# An antibody Fv at the surface of thioredoxin

Target, thioredoxin from Betaproteobacteria: MDSPPLHLICLCAAWCGTCRDYAAVMDALRAEFPALRFSWVDVEDQADLVDPVDINDFPTLLITRDGQPVFFGILRPQADALRRLIQSQLADMPAPLTDADAVGLAQRLRDLL

Starting Fv: VH: QVQLLESGAELARPGASVKLSCKASGYTFTDYEMQWVRQRPGQGLEWIGAIDPKRGKTRYSQKFKGKATLTADTSSSTASMQLSSLASEDSAVYYCARVDGGQRYWGQGTSVTVSS VL: DIQMTQSPSSLSASLGGKVTITCKANQDINYKLAWYQHKPGKGPRLLIYYADNLASGISSRFSGSGSGRDYSFSISNLEPEDAATYYCLQDSIKSVTFGGGTKLEIK

This is the structural model for those sequences.
């Protein structure tokens, strides 16, 4: 199966209500961008993989292209904000991030996902 | 309908401990964080701490570490806060709140009075 | 813990007027800032969440704005029931912090 153009990975915890708000946003965007992959990672269930990175809040979004991180940060649970980010990533194809935390996390999650 | 029923008023002496309870109904207790807040007379609101009822994981304001201990009993859908080494400045109304997204659903408050 | 500086601590305003209250954090709190109304004998009432989202059932006379470290809250067309103490609240996985509060009196 061909790799998706982008993989959007939401890092959250089950008890976090902001993550629930974000799930509705991602469902809407999944319908709008069927070629993209969307995944949820529960950071408490996957602590081995996530703990090396200092996550400051939830949700935290990781976007990869060909397994390389191209976005790592906090984005409010708003459909227009996520849509603009997706469109920018698809159009501009920015260089992968060099931040060690993002690179390492993307590598570790590739084996899981 | 979400309901949080807090335990009744407490009257305590300095140095004692009290345990406040917050019984939840109308939702899946283990799916939502429970937080605790107090208000001393004439003062603002102070966050005490939070508990994930599913895993029992807690986090506390630095001010309340060693003062407050949060627990949750999933079989009775009840969150509890024990306040230790009570002093007069611990006299306040204590609230539990269920966190859901950007929202909090509050209990009615429990008055704690510490008097010599 | 994150510190929130709320200003002013009190204010007095006329019916039909408009007031603005500010909160400043000592670090970036992104969008995770809420505004609460608190009246004696009642639990706090959520007005605004995620900086600028109006809570369900809350009048559009209430509004919020801001980003980063600096946030504002406004009440327009003041009514007698708006007399209360207002608090900002930052909410993160590391800590939760209330501002010091603003007591609003309607004269």
């Amino acid at each position: 199966m061909d790799s998706p153009p982008l993989h959007l990975i939401c890092l959250c915890a089950a008890w976090c209500g902001t993550c629930r708000d974000y799930a509705a946003v991602m469902d809407a965007l999944r319908a709008e961008f069927p070629a993209l992959r969307f995944s949820w990672v529960d950071v408490e269930d996957q602590a081995d993989l996530v703990d090396p990175v200092d996550i400051n809040d939830f949700p935290t979004l990781l976007i990869t292209r060909d397994g390389q991180p191209v976005f790592f940060g906090i984005l409010r649970p708003q459909a227009d904000a996520l849509r603009r980010l997706i469109q920018s990533q698809l159009a501009d194809m920015p260089a992968p991030l060099t931040d060690a935390d993002a690179v390492g996390l993307a590598q570790r999650l590739r084996d899981l996902l | 309908q979400v309901q949080l029923l807090e335990s009744g008023a407490e009257l305590a002496r300095p140095g004692a401990s009290v345990k406040l309870s917050c019984k939840a109904s109308g939702y899946t207790f283990t799916d939502y964080e429970m937080q605790w807040v107090r208000q001393r007379p004439g003062q603002g609101l102070e966050w005490i701490g939070a508990i994930d009822p599913k895993r029992g994981k807690t986090r506390y304001s630095q001010k309340f570490k060693g003062k407050a201990t949060l627990t949750a009993d999933t079989s009775s859908s009840t969150a509890s806060m024990q306040l230790s080494s009570l002093a007069s400045e611990d006299s306040a109304v204590y609230y539990c709140a269920r966190v859901d997204g950007g929202q909090r659903y509050w209990g009615q408050g429990t008055s704690v009075t510490v008097s010599s | 813990d994150i510190q929130m500086t709320q200003s002013p601590s009190s204010l007095s305003a006329s019916l039909g007027g408009k007031v603005t209250i500010t909160c400043k954090a000592n670090q970036d709190i992104n969008y995770k800032l809420a505004w609460y109304q608190h009246k004696p004998g009642k639990g706090p009432r959520l007005l605004i969440y995620y900086a600028d989202n109006l809570a369900s059932g809350i009048s559009s006379r209430f509004s919020g704005s801001g980003s980063g470290r600096d946030y504002s809250f406004s009440i327009s067309n003041l009514e007698p029931e708006d007399a209360a103490t207002y608090y900002c609240l930052q909410d993160s996985i590391k800590s939760v912090t209330f501002g010091g509060g603003t007591k609003l009196e309607i004269k």

Binder residues carry H: or L: for the heavy or light chain, and unprefixed residues belong to the target. Numbering runs sequentially along each chain. The structures here are modeled, and every effect on binding is a prediction rather than a measurement.

The site is mostly loops, with a helical stretch that includes Gly17, Thr18, Arg20 and Asp21. The heavy chain meets Trp15, Arg20 and the acidic pair Glu44 and Asp45. The light chain covers Thr18, Asp21 and the loops around Asp57 and Arg76.

## The light chain around Thr18 and Ile74

Round 1 pairs H:D31W with L:Y31M. H:Asp31 has a backbone hydrogen bond to Arg20, while L:Tyr31 lies against Thr18, Ile74, Arg76 and Pro77. The change is predicted to hurt binding badly. No reliable pose emerges, so the cause stays open.

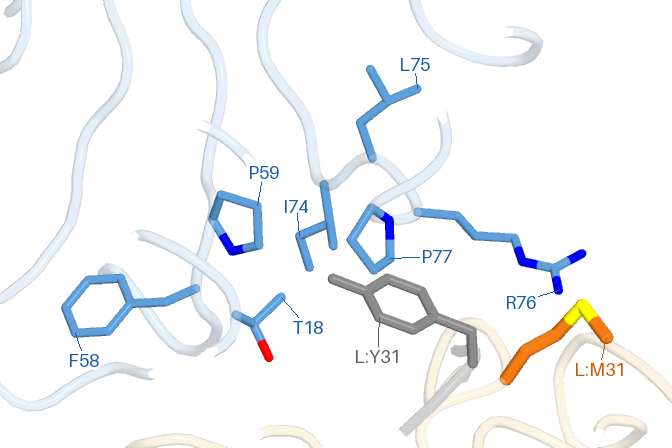
L:Y31M near Thr18, Ile74, Arg76 and Pro77, with the old side chain gray, the new one orange and target residues blue. Each close-up shows one of several predicted models, with close polar atoms joined by dashes; some don't hold up in repeat predictions, and the text doesn't count them.

Round 2 combines H:D100N, at a residue that grazes Gly17 and Arg20, with L:Y31V at the same tyrosine. For this variant, the modeled interface binds worse. Its placement is uncertain, and neither swap can be singled out. The starting design remains the incumbent.

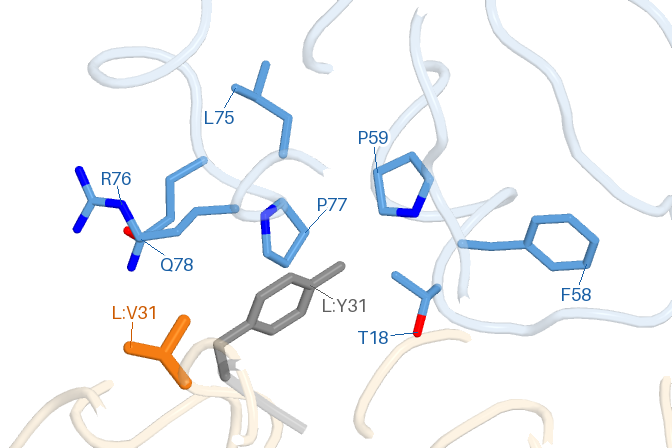
L:Y31V near Thr18, Arg76 and Pro77.

Round 3 tries H:D52E and L:Y50F. H:Asp52 rests on Trp15, near the like charge of Glu44. L:Tyr50 hydrogen-bonds to Thr18 and Asp21, touches Pro77 and has a backbone bond to Arg76. Flag on this pair: a large predicted affinity loss. There is no dependable pose, though losing the tyrosine's bonding hydroxyl is a plausible cost.

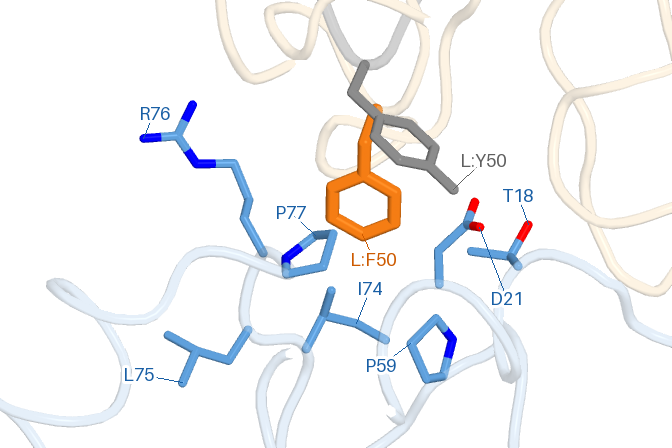
L:Y50F near Thr18, Asp21 and Pro77.

Round 4 introduces H:V99E and L:N30Y. H:Val99 has no lasting target contact, and L:Asn30 touches Ile74. With these swaps, the binder is expected to bind much more tightly, and the variant becomes the incumbent. H:Glu99 hydrogen-bonds to the Gly17 backbone, while L:Tyr30 offers Ile74 a broader nonpolar surface. Either or both could supply the gain.

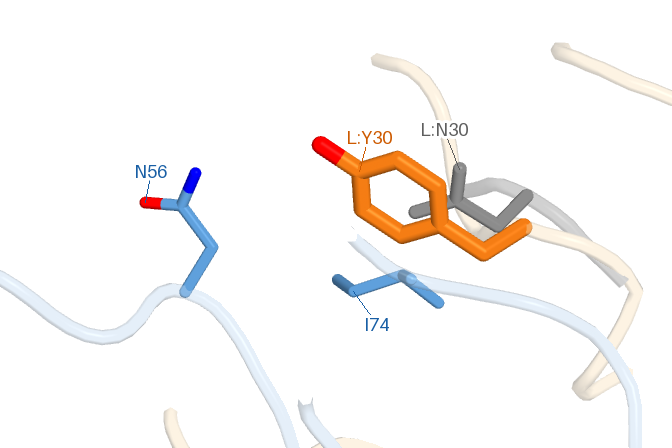
L:N30Y near Asn56 and Ile74.

Round 5 joins L:Y31K to L:Y50F, replacing tyrosines that both lean on Thr18 and Pro77. The change is predicted to hurt binding severely. No trustworthy pose results. A lysine near positive Arg76 may compound the loss of the hydroxyl at L:50.

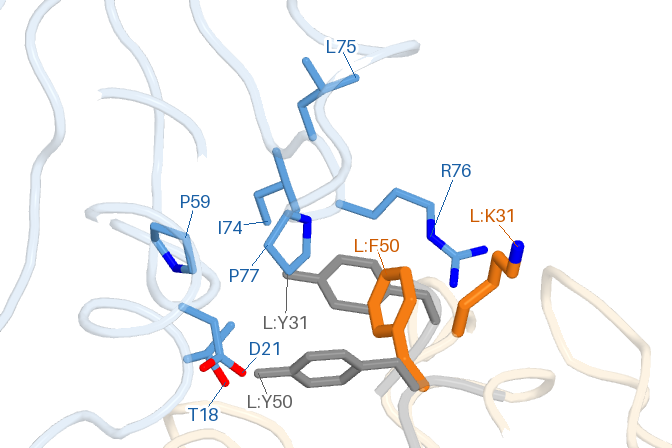
L:Y50F and L:Y31K, laid onto the earlier design's pose, near Thr18, Asp21 and Arg76.

## The acidic loops at Asp57 and Glu44

Round 6 makes the single swap L:S92W, where the serine only brushes Asp57. For this variant, the computed interface binds far worse. The tryptophan settles against Asp57, and L:Ile93 gains contact with Trp15. However, Asp57 loses its packing with L:Lys32 and its backbone bond from L:Ile93, and L:Lys94 leaves Asn56. The bulky ring probably disturbs its neighbors' fit.

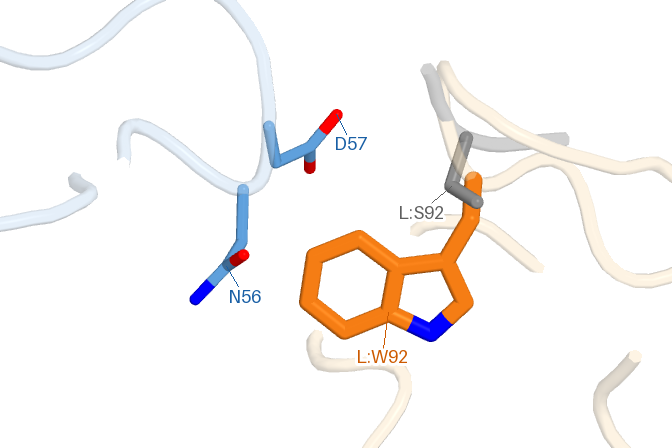
L:S92W near Asn56 and Asp57.

Round 7 tests H:Y32F and H:D52G, whose original residues rest on Arg20 and Trp15, respectively. Flag on the pair: a large affinity loss is predicted. H:Phe32 keeps the Arg20 contact, but H:Gly52 scarcely reaches Trp15, and the H:Lys57 salt bridge to Glu44 disappears. Glycine may both remove packing and loosen CDR-H2.

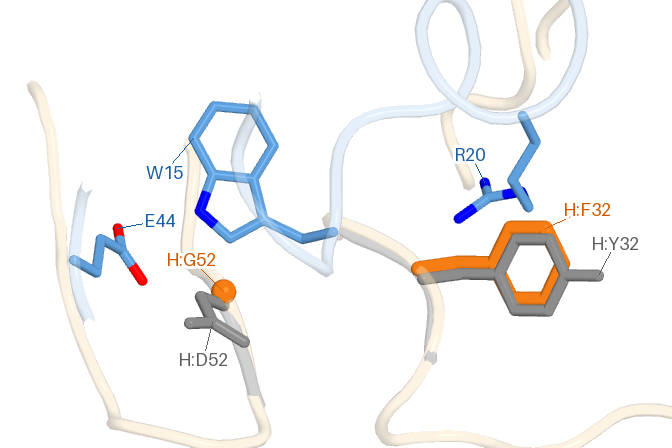
H:Y32F and H:D52G with Trp15, Arg20 and Glu44.

Round 8 couples H:D31W with H:R55N. H:Asp31 has its backbone bond to Arg20, and H:Arg55 forms salt bridges with Glu44 and Asp45. With these swaps, the binder is expected to bind less tightly. H:Trp31 keeps the backbone bond, while H:Asn55 offers only a hydrogen bond to Glu44. Lost charge pairing is a likely cost, though contacts with Gly17, Asp54 and Ile55 also go.

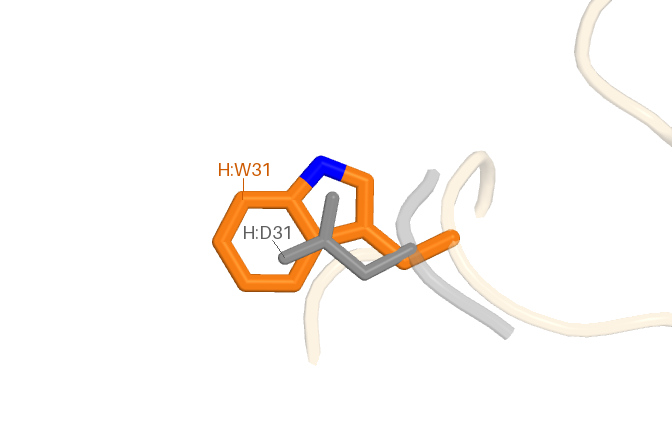
H:D31W, with no target residue close enough to be drawn.

## CDR-H3 and CDR-L1 beside the helix

Round 9 applies H:D100E and L:Y31N to the round 4 incumbent. There, H:Asp100 forms a salt bridge with Arg20, and L:Tyr31 touches Thr18, Arg76 and Pro77. The change is predicted to help binding, and both swaps carry forward. H:Glu100 only skims Gly17 and Arg20, and L:Asn31 touches just Arg76. Elsewhere, L:Tyr30 reaches Arg76, L:Lys32 reaches Pro77, and H:Glu33 bonds backbone to backbone with Trp15. This reseating may outweigh the losses, which include L:Tyr50's bonds to Thr18 and Arg76 and the L:Asp52 salt bridge to Arg76.

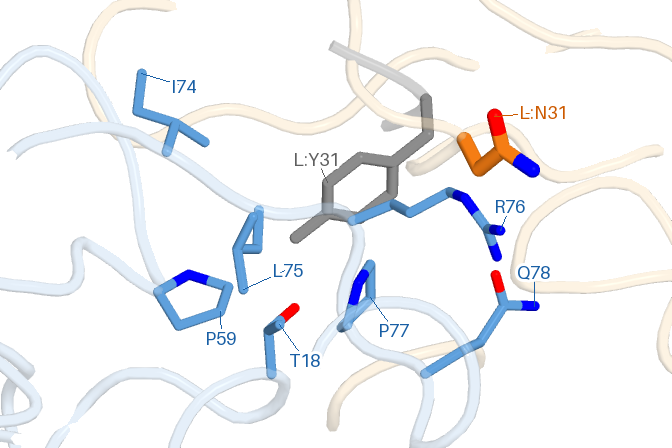
L:Y31N near Thr18, Arg76 and Pro77.

Round 10 tries H:R59H and L:K32R. H:Arg59 makes glancing contact with Trp15. L:Lys32 lies against Thr18 and Pro77, pairs with Asp57 and hydrogen-bonds to the Phe58 backbone. For this variant, the interface is predicted to bind far worse. The pose is unresolved. Arginine keeps the charge at L:32, but its wider tip may not fit, and the histidine could also contribute.

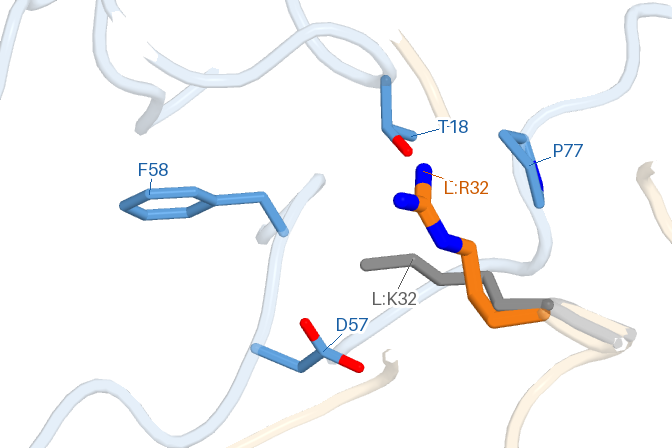
L:K32R, laid onto the earlier design's pose, near Thr18, Asp57, Phe58 and Pro77.

Round 11 restores two starting residues through H:E99V and L:N31Y. H:Glu99 bonds to the Gly17 backbone, and L:Asn31 touches Arg76. Flag on these reversions: a steep predicted drop in affinity. The valine makes no stable contact, although H:Gly101 picks up a backbone bond with Gly17. The tyrosine regains Thr18 and Pro77, while L:Tyr30 loses Arg76 and L:Lys32 loses Pro77. Since the round 4 design accommodates L:Tyr31, removing the glutamate looks costly, but that effect is not isolated.

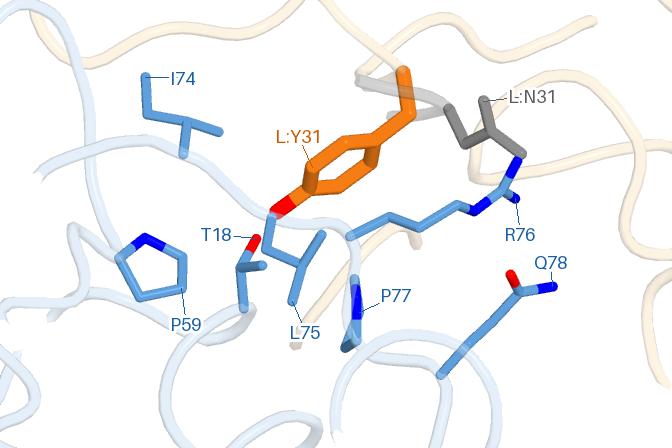
L:N31Y near Thr18, Arg76 and Pro77.

Round 12 makes H:Q103R alone, at a glutamine with no persistent target contact. With this swap, the binder is expected to bind more tightly, and it becomes the incumbent. H:Arg103 forms a salt bridge with Asp21, and L:Tyr50 recovers its hydrogen bond to Thr18. The long, positive side chain appears to reach the acid without displacing the tyrosine already bonded to it.

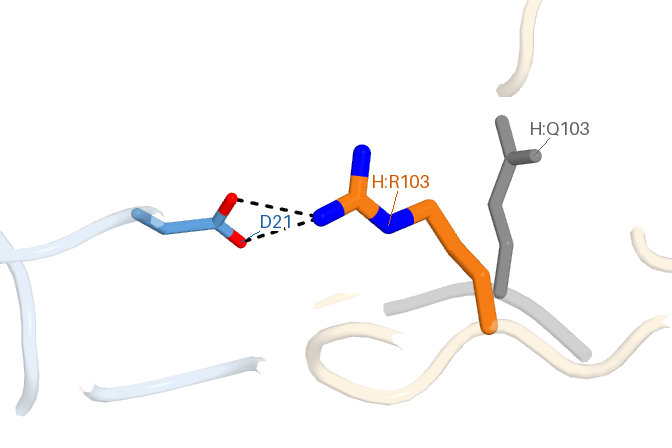
H:Q103R with Asp21.

## The light chain between Asp21 and Gln78

Round 13 combines H:K57E with L:Y50R. H:Lys57 pairs with Glu44, while L:Tyr50 engages Thr18, Asp21 and Pro77 and now has a backbone bond to Gln78. The change is predicted to hurt binding greatly. With no credible pose, repulsion from Glu44 and lost aromatic packing are only candidate explanations.

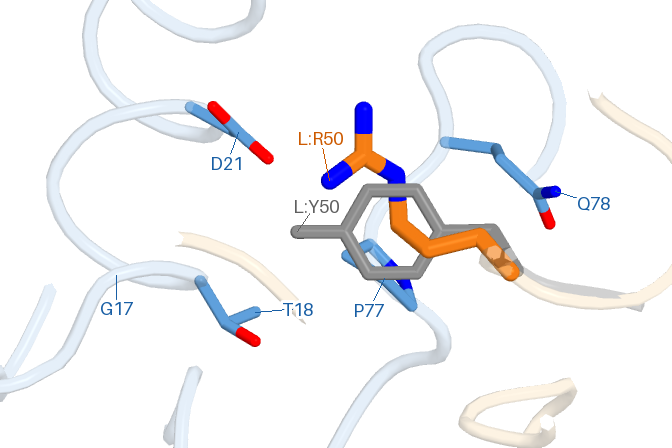
L:Y50R, laid onto the earlier design's pose, near Thr18, Asp21, Pro77 and Gln78.

Round 14 changes neighbors with L:N31H and L:K32Y. The asparagine touches Arg76, and the lysine bonds to Asp57 and the Phe58 backbone. For this variant, the modeled interface binds far worse. Both new rings contact Arg76 and Pro77, with L:His31 bonding to Gln78 and L:Tyr32 to the Leu75 backbone. These additions apparently cannot replace the lysine's polar contacts, or the hydrogen bonds lost elsewhere at Trp15 and Thr18.

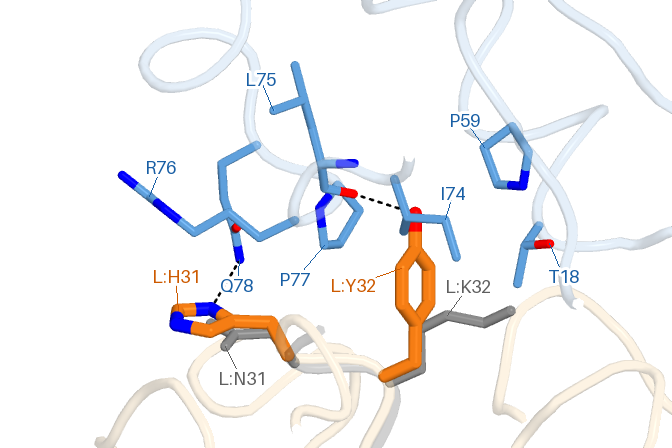
L:K32Y and L:N31H near Thr18, Leu75, Arg76, Pro77 and Gln78.

Round 15 pairs L:Y30S with L:Y50F. L:Tyr30 spans Ile74, Leu75 and Arg76, and L:Tyr50 hydrogen-bonds to Thr18 and Asp21. Flag on this pair: a large computed affinity loss. No pose is convincing. Serine offers less packing surface and phenylalanine lacks the hydroxyl, so either may be responsible.

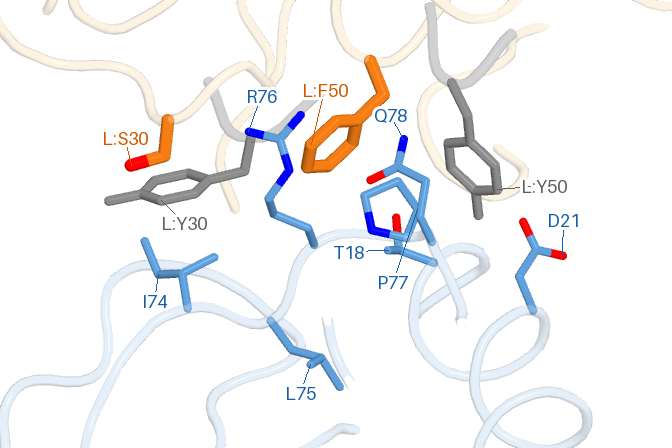
L:Y50F and L:Y30S near Thr18, Asp21, Ile74, Leu75 and Arg76.

## Arg20, Asp21 and the heavy-chain edge

Round 16 tests H:Y32F by itself, where the tyrosine lies against Arg20. With this swap, the binder is expected to bind about as tightly, and the incumbent stays. Phenylalanine preserves the contact, suggesting that the hydroxyl is dispensable here. This also points to H:D52G as the likelier cause in round 7, although the background has since changed.

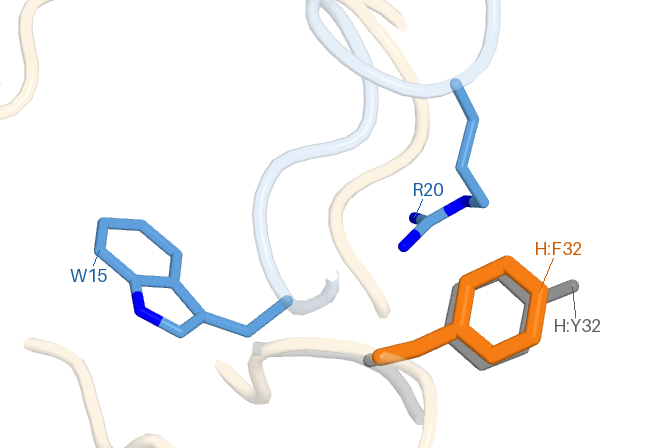
H:Y32F near Trp15 and Arg20.

Round 17 makes L:Y50G alone, at the ring that meets Thr18, Asp21 and Pro77. The change is predicted to hurt binding sharply. Glycine retains only a faint contact with Gln78. The loss belongs to this one position and probably reflects both missing packing and missing hydrogen bonds.

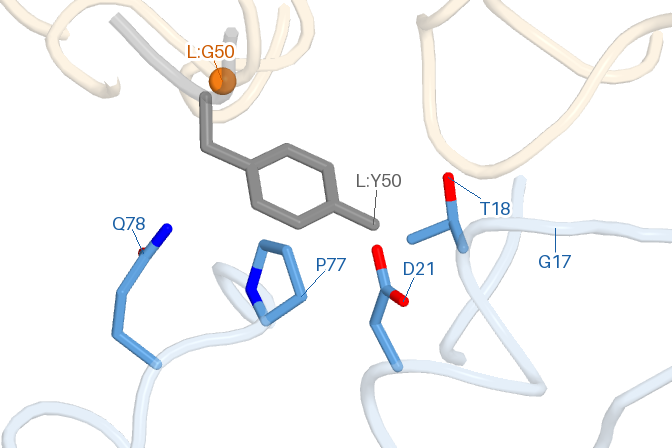
L:Y50G near Thr18, Asp21, Pro77 and Gln78.

Round 18 tries H:R55T and H:E100N. H:Arg55 rests on Glu44 and pairs with Asp45, while H:Glu100 just grazes Gly17. For this variant, the predicted interface binds worse. H:Asn100 gains a hydrogen bond to Arg20, but H:Thr55 hardly reaches Glu44, and bonds to the Trp15 and Gly17 backbones disappear. As in round 8, removing a positive charge beside the acidic pair is a plausible cause.

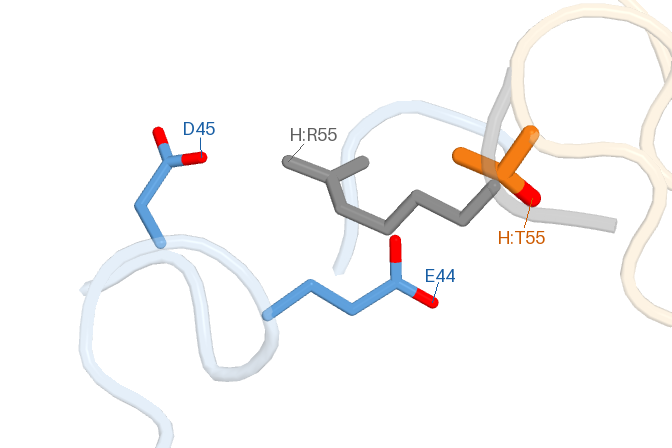
H:R55T near Glu44 and Asp45.

## The whole interface

The best design is the round 12 incumbent, carrying H:V99E, H:D100E, H:Q103R, L:N30Y and L:Y31N. It is predicted to bind far better than the start, and its interface is modeled with confidence.

Final Fv: VH: QVQLLESGAELARPGASVKLSCKASGYTFTDYEMQWVRQRPGQGLEWIGAIDPKRGKTRYSQKFKGKATLTADTSSSTASMQLSSLASEDSAVYYCAREEGGRRYWGQGTSVTVSS VL: DIQMTQSPSSLSASLGGKVTITCKANQDIYNKLAWYQHKPGKGPRLLIYYADNLASGISSRFSGSGSGRDYSFSISNLEPEDAATYYCLQDSIKSVTFGGGTKLEIK

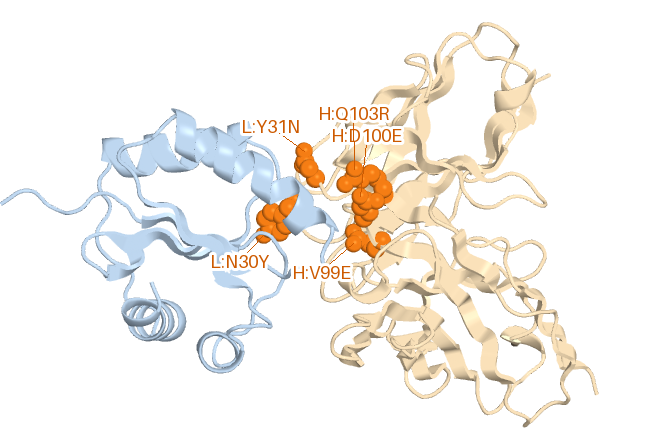
The final complex, with the target pale blue, the binder pale orange and side chains that differ from the start as orange spheres.

At the helix, the predictions favor a tyrosine at L:50 that both packs and hydrogen-bonds against Thr18 and Asp21, and an arginine at H:103 to pair with Asp21. Single swaps support both choices. Against Arg20, either tyrosine or phenylalanine serves at H:32.

Paired swaps give less certain support to the rest. They favor glutamate at H:99 for the Gly17 backbone, tyrosine at L:30 along Ile74 to Arg76, a compact asparagine at L:31, and lysine at L:32 for Asp57 and Phe58. They also favor keeping H:Arg55 and H:Lys57 opposite Glu44 and Asp45, and H:Asp52 against Trp15. H:Glu33 on Trp15, and L:Ile93 and L:Lys94 along the loop from Asp54 to Phe58, complete the modeled interface but are never varied.

The predictions argue against a bulky ring at L:92 and against stripping the side chain from L:50. More tentatively, they disfavor phenylalanine at L:50, glycine at H:52, replacing L:Lys32, and removing positive charge opposite the acidic pair. An added contact is most promising when the established ones can stay in place around it.